The target was ModC from Alphaproteobacteria, the ATP-binding subunit of a molybdate importer. The site was a patch of aromatic and aliphatic side chains, bordered by arginines, histidines and a few acidic residues.

Target sequence: MSNISVRFSGKLDKFDLDVAFDIPGQGVTALFGQSGCGKTTVLRCLAGLERVQNGYLCVGRHIWQDKHTFVPAHKRAVGYVFQEANLFDHLSVKGNLQFALKRRNKGTGANFDDVVNLLGLSGLLDRYPENLSGGERQRVAIARALLSAPEILLMDEPLSALDRFSKDEIIPYLERLSDVLSIPVVFISHDTDEVERLADHMVLMEQGRIRANGPLLDVLSDPTLFIAKSAKTASVLEGRISAFDQEDQLSTLDMGGADLFVPGYVGQIGDVRRLRIAATDVSLAVDEPSKTTILNVLATRITDIHVIDGARVNIVLSIGDRSQSRLIARITMRSLKSFDFQIGQLVYAQVKGVSMVERRKGKRR

Starting 73-residue minibinder: MRRFSKQLIARFIKEEFKKGRISKDDYDDLYFRLDLYFSGGKRYLSEDQVRALFSIVGDKNPEVLRRFLEYAQ

Predicted starting complex, target first:
Amino acid sequence: MSNISVRFSGKLDKFDLDVAFDIPGQGVTALFGQSGCGKTTVLRCLAGLERVQNGYLCVGRHIWQDKHTFVPAHKRAVGYVFQEANLFDHLSVKGNLQFALKRRNKGTGANFDDVVNLLGLSGLLDRYPENLSGGERQRVAIARALLSAPEILLMDEPLSALDRFSKDEIIPYLERLSDVLSIPVVFISHDTDEVERLADHMVLMEQGRIRANGPLLDVLSDPTLFIAKSAKTASVLEGRISAFDQEDQLSTLDMGGADLFVPGYVGQIGDVRRLRIAATDVSLAVDEPSKTTILNVLATRITDIHVIDGARVNIVLSIGDRSQSRLIARITMRSLKSFDFQIGQLVYAQVKGVSMVERRKGKRR
Amino acid sequence: MRRFSKQLIARFIKEEFKKGRISKDDYDDLYFRLDLYFSGGKRYLSEDQVRALFSIVGDKNPEVLRRFLEYAQ
């Protein structure tokens, strides 16, 4: 699948937009940023609902906008999921899905039964929207969008209007999209927890511009980004389960030249799991610690040092020799000064806690 | 600069359907697109956006846009 190439520059009413980025032609990309940064404007431009003065858009080898071309929104093969589901209340679930089938673009689209099964709608087909939970309504909206035979699925804050129960209900279905869909998915979010669970690729926006664009794990660990200054700052890493010790009830995850131990059974050997390590759960030692209860002591190299304020510093660390994984340790300014830490220095990272990011089976790699 | 509210457009589309000047399929299409164009907290559409909204019926029913522009005056 070719990358999607996006260039939008111009004024739209009261907003200046100047973005240029490529994203993968498959998998799930999060478009992330604060309210008012231009996320929704970019999504609307992708769908053809807004037109910038200087635009370029190529999706699935089709040019939808360039200097000489502007494909109208109704002729773009876009599946669009609203923040609120916006189902036809006078139609059943089946009726809402058939609306999309009747208006399907020419070409091969997803099979009706396959989409119904993917979104868990088999028992809901005869129901009307008023009798659905918020999560069920959003699943129907996603199914309706997929049945239109889109080349790209766009979702505008798909979880933001849902209560916790409805979010928990829909998230497993969203996690499966990257495994099952052959088209790219782009969703808008301002919630790092959603992005950590759902995305493979992340685009950060700030004030109508792109601040970062890359694989999720790289962007989340980039110390230069505003996301790294949060009290919730964490490293998100992937590891492959390599062992389970029955006696001690410990799982071992291979991080690419380093092992990480996690209490309890966390999956079958060979499964890939996404892990979260809070920056405040990592401390540094210049010598290899001995006689400690800290189970995870990792040989690391300092790759960057970022002063947050007068009291706190983020230290960016590389782990292992075969991994591109980054780990963030939040230390005090006093510690930085006392140890005189330098970029390139070898240190031992003491990891007090590791939590699993809920990203269920179906991925093997 | 002309700016068009969702309520004004929705009222017109409903009238056109009640008077039999657009089909049920066109009514449903226009209403879905109305929601689409007003997504993301949009309060008003420009004339260019209104023209784009009605373009879905333009080949089959070119008078709908003309009647809307007269209605909105």

Nothing was tested at the bench, so all structures and effects on binding are model predictions.

The binder initially laid its second helix across the patch, with its F32 against target F82, F88, F99 and R144, and its L36 against target L49, Y80 and F82. At one end, binder D25 and D29 formed salt bridges with target R103. At the other, binder Y37 and the following loop met target R44, while the third helix reached target L49, E50 and H74.

## Trial 1: F32V, R33A, Y37L, Q49L

With F32V, R33A, Y37L and Q49L, predicted binding was much weaker than for the starting design, which was kept. Valine shrank the binder's ring in the aromatic patch, and alanine removed the side chain lying against target H74. Binder Y37 had rested on target L49, and binder Q49 had made hydrogen bonds that a leucine side chain cannot. The variant could not be placed reliably, leaving the costliest loss unknown.

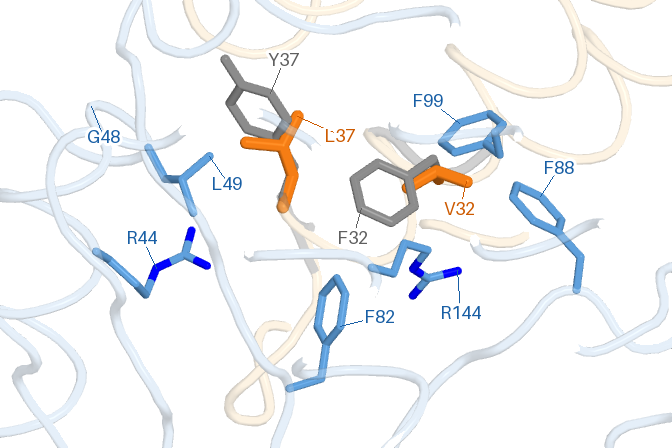
F32V and Y37L overlaid on the earlier pose near target R44, L49, F82, F88 and F99, with old side chains gray, new ones orange and target residues blue. These views use one predicted model apiece and draw its polar contacts as dashes; some don't hold up in repeat predictions, and the text doesn't count them.

## Trial 2: K24R, D35M

Predicted affinity increased with K24R and D35M, both in the second helix. Binder position 24 only grazed target H90 with either side chain. Methionine kept the aspartate's contact with target F82 and added target N86. A flexible nonpolar chain plausibly suited the phenyl ring better than a carboxylate, although the substitutions were not separated. Both were carried forward in the best design so far.

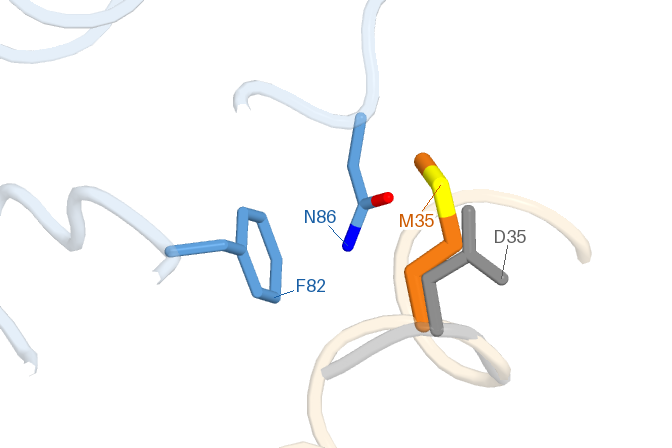
D35M beside target F82 and N86.

## Trial 3: D28E, Y31F, L36N, K42F

Combining D28E, Y31F, L36N and K42F gave far lower predicted affinity than the best design so far. Binder D28 and Y31 had leaned on target F88, and binder K42 had formed salt bridges with target D13 and E50. No dependable complex emerged. Losing that charge could have hurt, as could putting a polar amide where binder L36 had filled a hydrophobic spot.

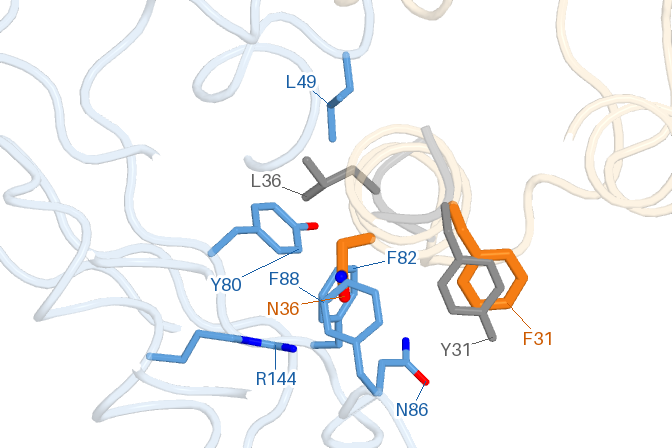
L36N and Y31F overlaid on the earlier pose, with target L49, Y80, F82 and F88.

## Trial 4: R24Y, K42Q

The pair R24Y and K42Q made predicted binding much weaker. Binder R24 had only brushed target H90, whereas K42, in the binder's loop, had paired with target D13 and E50. Neutral glutamine cannot form those salt bridges, making it the likelier cause, but there was no trustworthy pose to check this against.

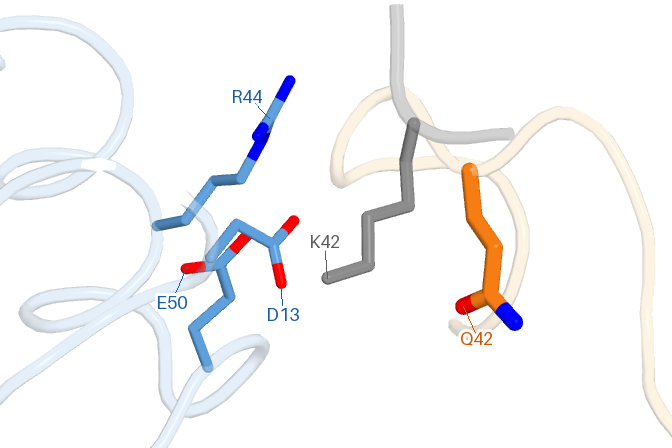
K42Q near target D13, R44 and E50.

## Trial 5: R24K, R33N, Y37F, K42R

Predicted affinity decreased with R24K, R33N, Y37F and K42R. Binder K24 stayed peripheral, and F37 preserved the tyrosine's contacts with target R44 and L49. Binder R42 kept the salt bridge to target E50 but not D13. The shorter N33 hardly reached target H74, which also lost its hydrogen bond from binder S55. These losses around the rim may together explain the decline.

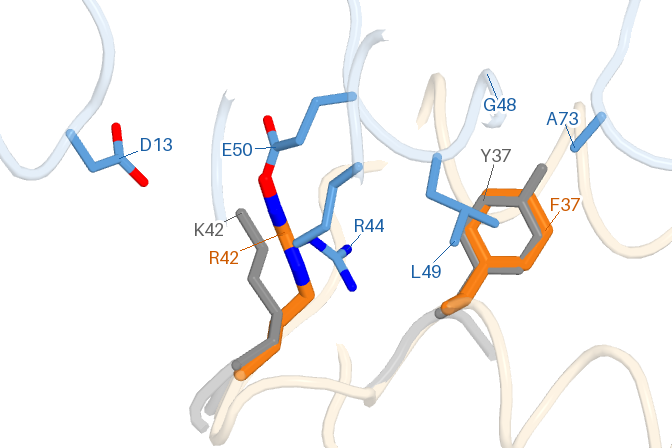
K42R and Y37F with target D13, R44, L49 and E50.

## Trial 6: M35W, L36K, Y37N, F38Y

M35W, L36K, Y37N and F38Y rewrote the end of the second helix, and predicted binding was far weaker. The model found no convincing placement. Judging from the old contacts, lysine would have brought a charge among target L49, Y80 and F82, and asparagine would have covered less of L49. Tryptophan also needed more room than methionine beside target F82.

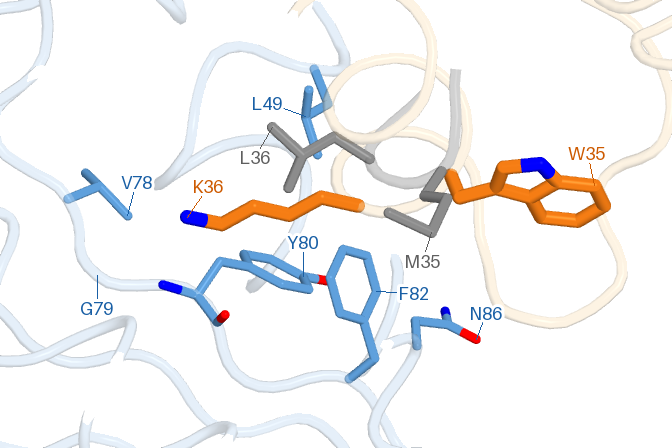
M35W and L36K overlaid on the earlier pose, near target L49, Y80, F82 and N86.

## Trial 7: D29Q, F32M, K42D, I56N

After D29Q, F32M, K42D and I56N, predicted affinity was much lower, so the trial 2 design remained the best so far. The binder gave up a salt bridge to target R103 and its ring in the aromatic patch, and put an acid where lysine had faced target D13 and E50. Binder I56 had only skimmed target H74. With the new pose uncertain, blame could not be divided.

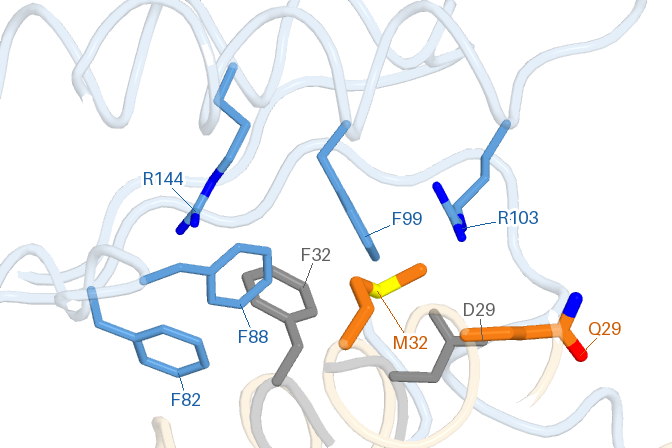
F32M and D29Q with target F82, F88, F99, R103 and R144.

## Trial 8: Y31E, R33Q, L45I, I56V

With Y31E, R33Q, L45I and I56V, predicted binding was stronger. V56, in the binder's third helix, settled against target H74, which isoleucine had scarcely reached. Meanwhile binder E31 and Q33 drew back from target F88 and H74 respectively, and loop position 45 had no consistent contact before or after. A better fit around H74 is possible, but the contacts do not clearly explain the gain. All four substitutions joined the best design so far.

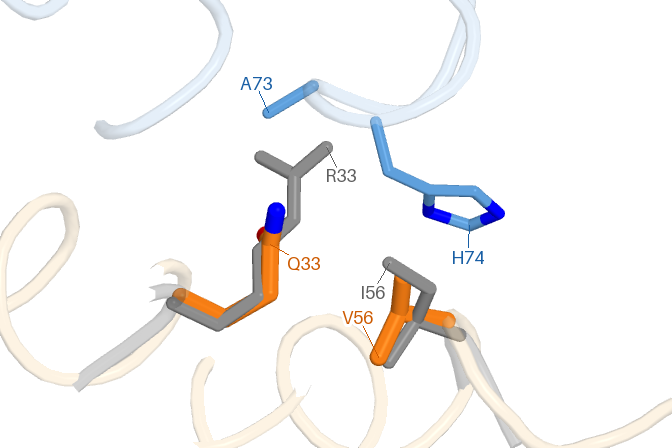
R33Q and I56V beside target A73 and H74.

## Trial 9: R24E, D29T

R24E and D29T left predicted affinity about the same. Binder R24, which by now hydrogen-bonded to target H90, gave way to a glutamate with no lasting contact. Threonine replaced the salt bridge to target R103 with a hydrogen bond, and binder S55 lost its bond to target H74. These polar contacts therefore seemed dispensable or replaceable here. Neither substitution was kept.

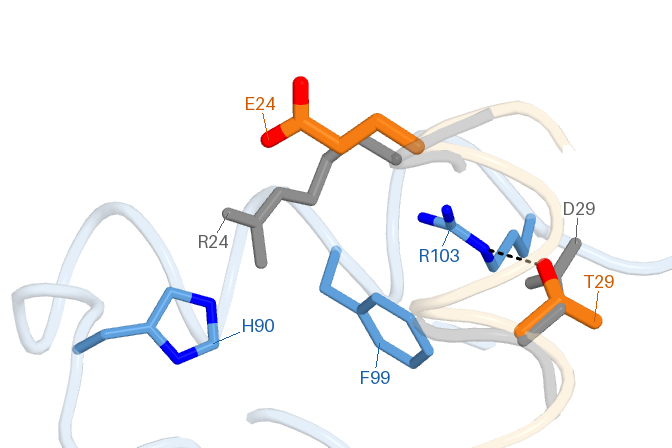
D29T and R24E with target H90, F99 and R103.

## Trial 10: L36F, K42E

Predicted binding became weaker with L36F and K42E. The larger ring reached target A47 and A73 as well as leucine's old neighbours, but binder positions 36 and 39 lost their backbone hydrogen bonds to target R44, and binder M35 left target F82. E42 gained a salt bridge to target R44 while facing the like charge of target E50. Crowding, repulsion or both may have outweighed the added contacts.

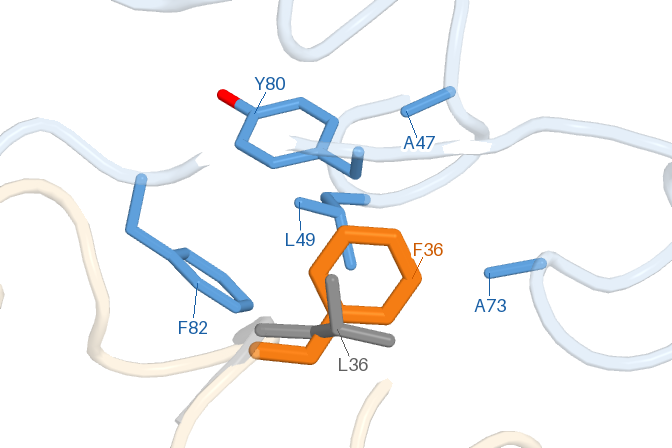
L36F among target A47, L49, A73, Y80 and F82.

## Trial 11: R24Y, D25Y, F32W, S55L

The set R24Y, D25Y, F32W and S55L left predicted binding essentially unchanged and was not adopted. Tryptophan met the same target residues as binder F32, suggesting room for a larger aromatic. Binder Y25 lay along target R103 in place of a salt bridge, and L55 against target H74 in place of a hydrogen bond. Y24 lost touch with target H90, and its tolerance here pointed further toward K42Q as the problem in trial 4.

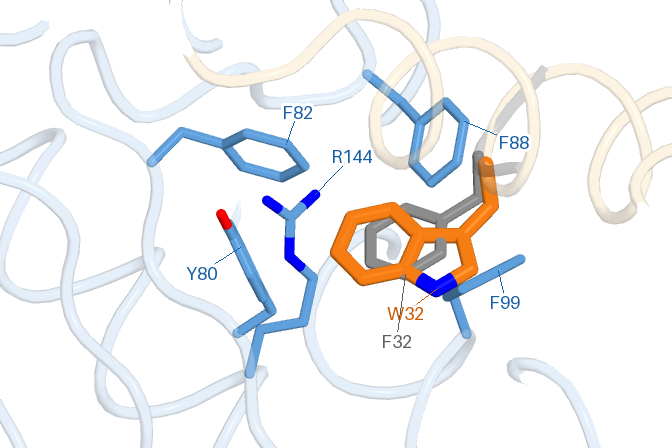
F32W among target Y80, F82, F88, F99 and R144.

## Trial 12: Y37N, F38Y, Q49R, V56L

Predicted affinity decreased sharply with Y37N, F38Y, Q49R and V56L. Binder N37 retained the backbone hydrogen bond to target R44 but no longer covered target L49, and binder R49 lost glutamine's bond to that leucine's backbone. Contacts at binder positions 38 and 56 changed little. A looser hold around target L49 probably contributed, alongside lost links from binder D25 to target R103 and from binder S55 to target H74.

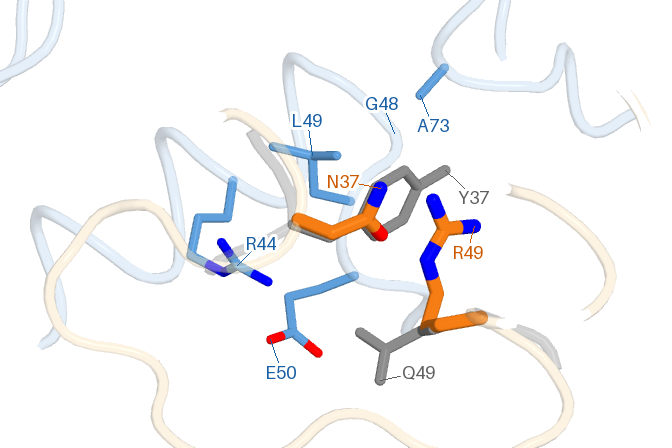
Y37N and Q49R near target R44, G48, L49, E50 and A73.

## Trial 13: D25H, D29P, F32A, L36I

Together, D25H, D29P, F32A and L36I produced much weaker predicted binding. Within the target's aromatic patch, alanine reached only F99, and isoleucine lost Y80. The salt bridges to target R103 disappeared, and proline, lacking a backbone NH, may have strained the helix. Both the centre and the rim of the interface appeared to suffer.

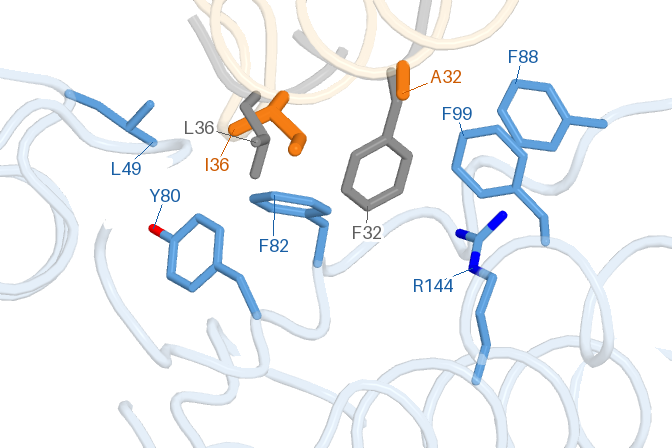
L36I and F32A with target L49, Y80, F82, F88 and F99.

## Trial 14: D29Y, M35Y, L36V, Q49Y

For D29Y, M35Y, L36V and Q49Y, predicted affinity was far lower. Valine fell short of target Y80, binder Y35 lacked methionine's contact with target F88, and the other new tyrosines gave up polar links to target R103 and L49. The binder shifted, pulling its unchanged F32 off target F82 and F99. New contacts, including a salt bridge from binder D26 to target R103, apparently did not compensate.

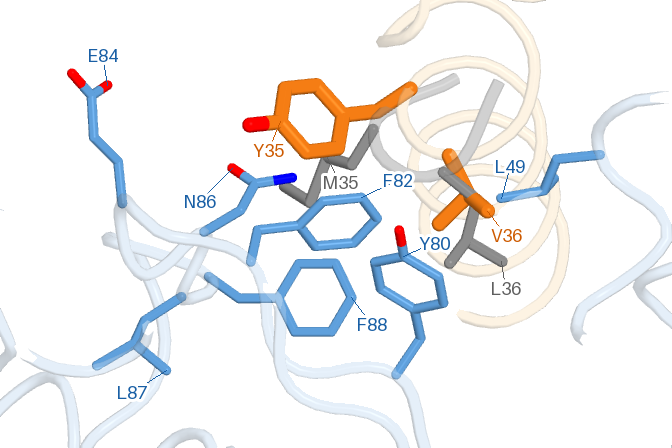
L36V and M35Y near target L49, Y80, F82, N86 and F88.

## What the predictions favored

The best design overall came from trial 8. It carried K24R, Y31E, R33Q, D35M, L45I and I56V, with a confidently modelled interface and higher predicted affinity than the start.

Final sequence: MRRFSKQLIARFIKEEFKKGRISRDDYDDLEFQLMLYFSGGKRYISEDQVRALFSVVGDKNPEVLRRFLEYAQ

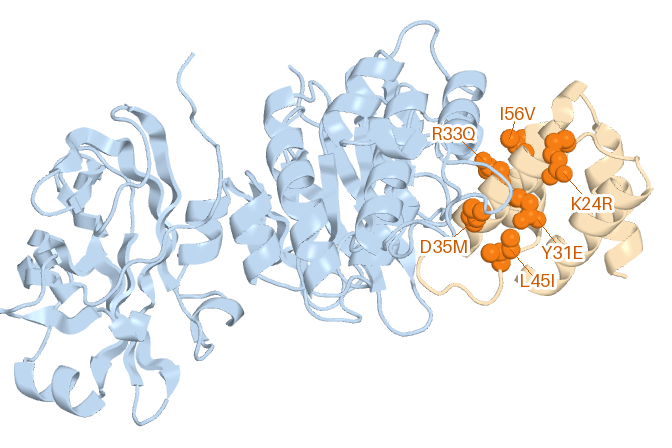
The whole final complex, with the target pale blue, the binder pale orange and side chains that differ from the start as orange spheres.

Substitutions always came in groups, so preferences at single positions are inferences. The predictions favored a hydrophobic face on the binder's second helix: an aromatic at 32 against target F82, F88 and F99, methionine at 35 beside target F82 and N86, leucine at 36 among target L49, Y80 and F82, and tyrosine at 37 over target L49.

Around that core, they favored binder K42 paired with target E50, binder Q49 bonded to the backbone of target L49, and a small nonpolar residue at 56 against target H74. Binder positions 24, 25, 29 and 55 were more forgiving, although every tolerated variant kept an acid at 25 or 29, near target R103.

The changes to avoid were those that recurred with weaker predicted binding: a nonaromatic residue at binder position 32, a bulky aromatic at 35, and any of the tested replacements for L36, Y37, K42 or Q49, even conservative ones.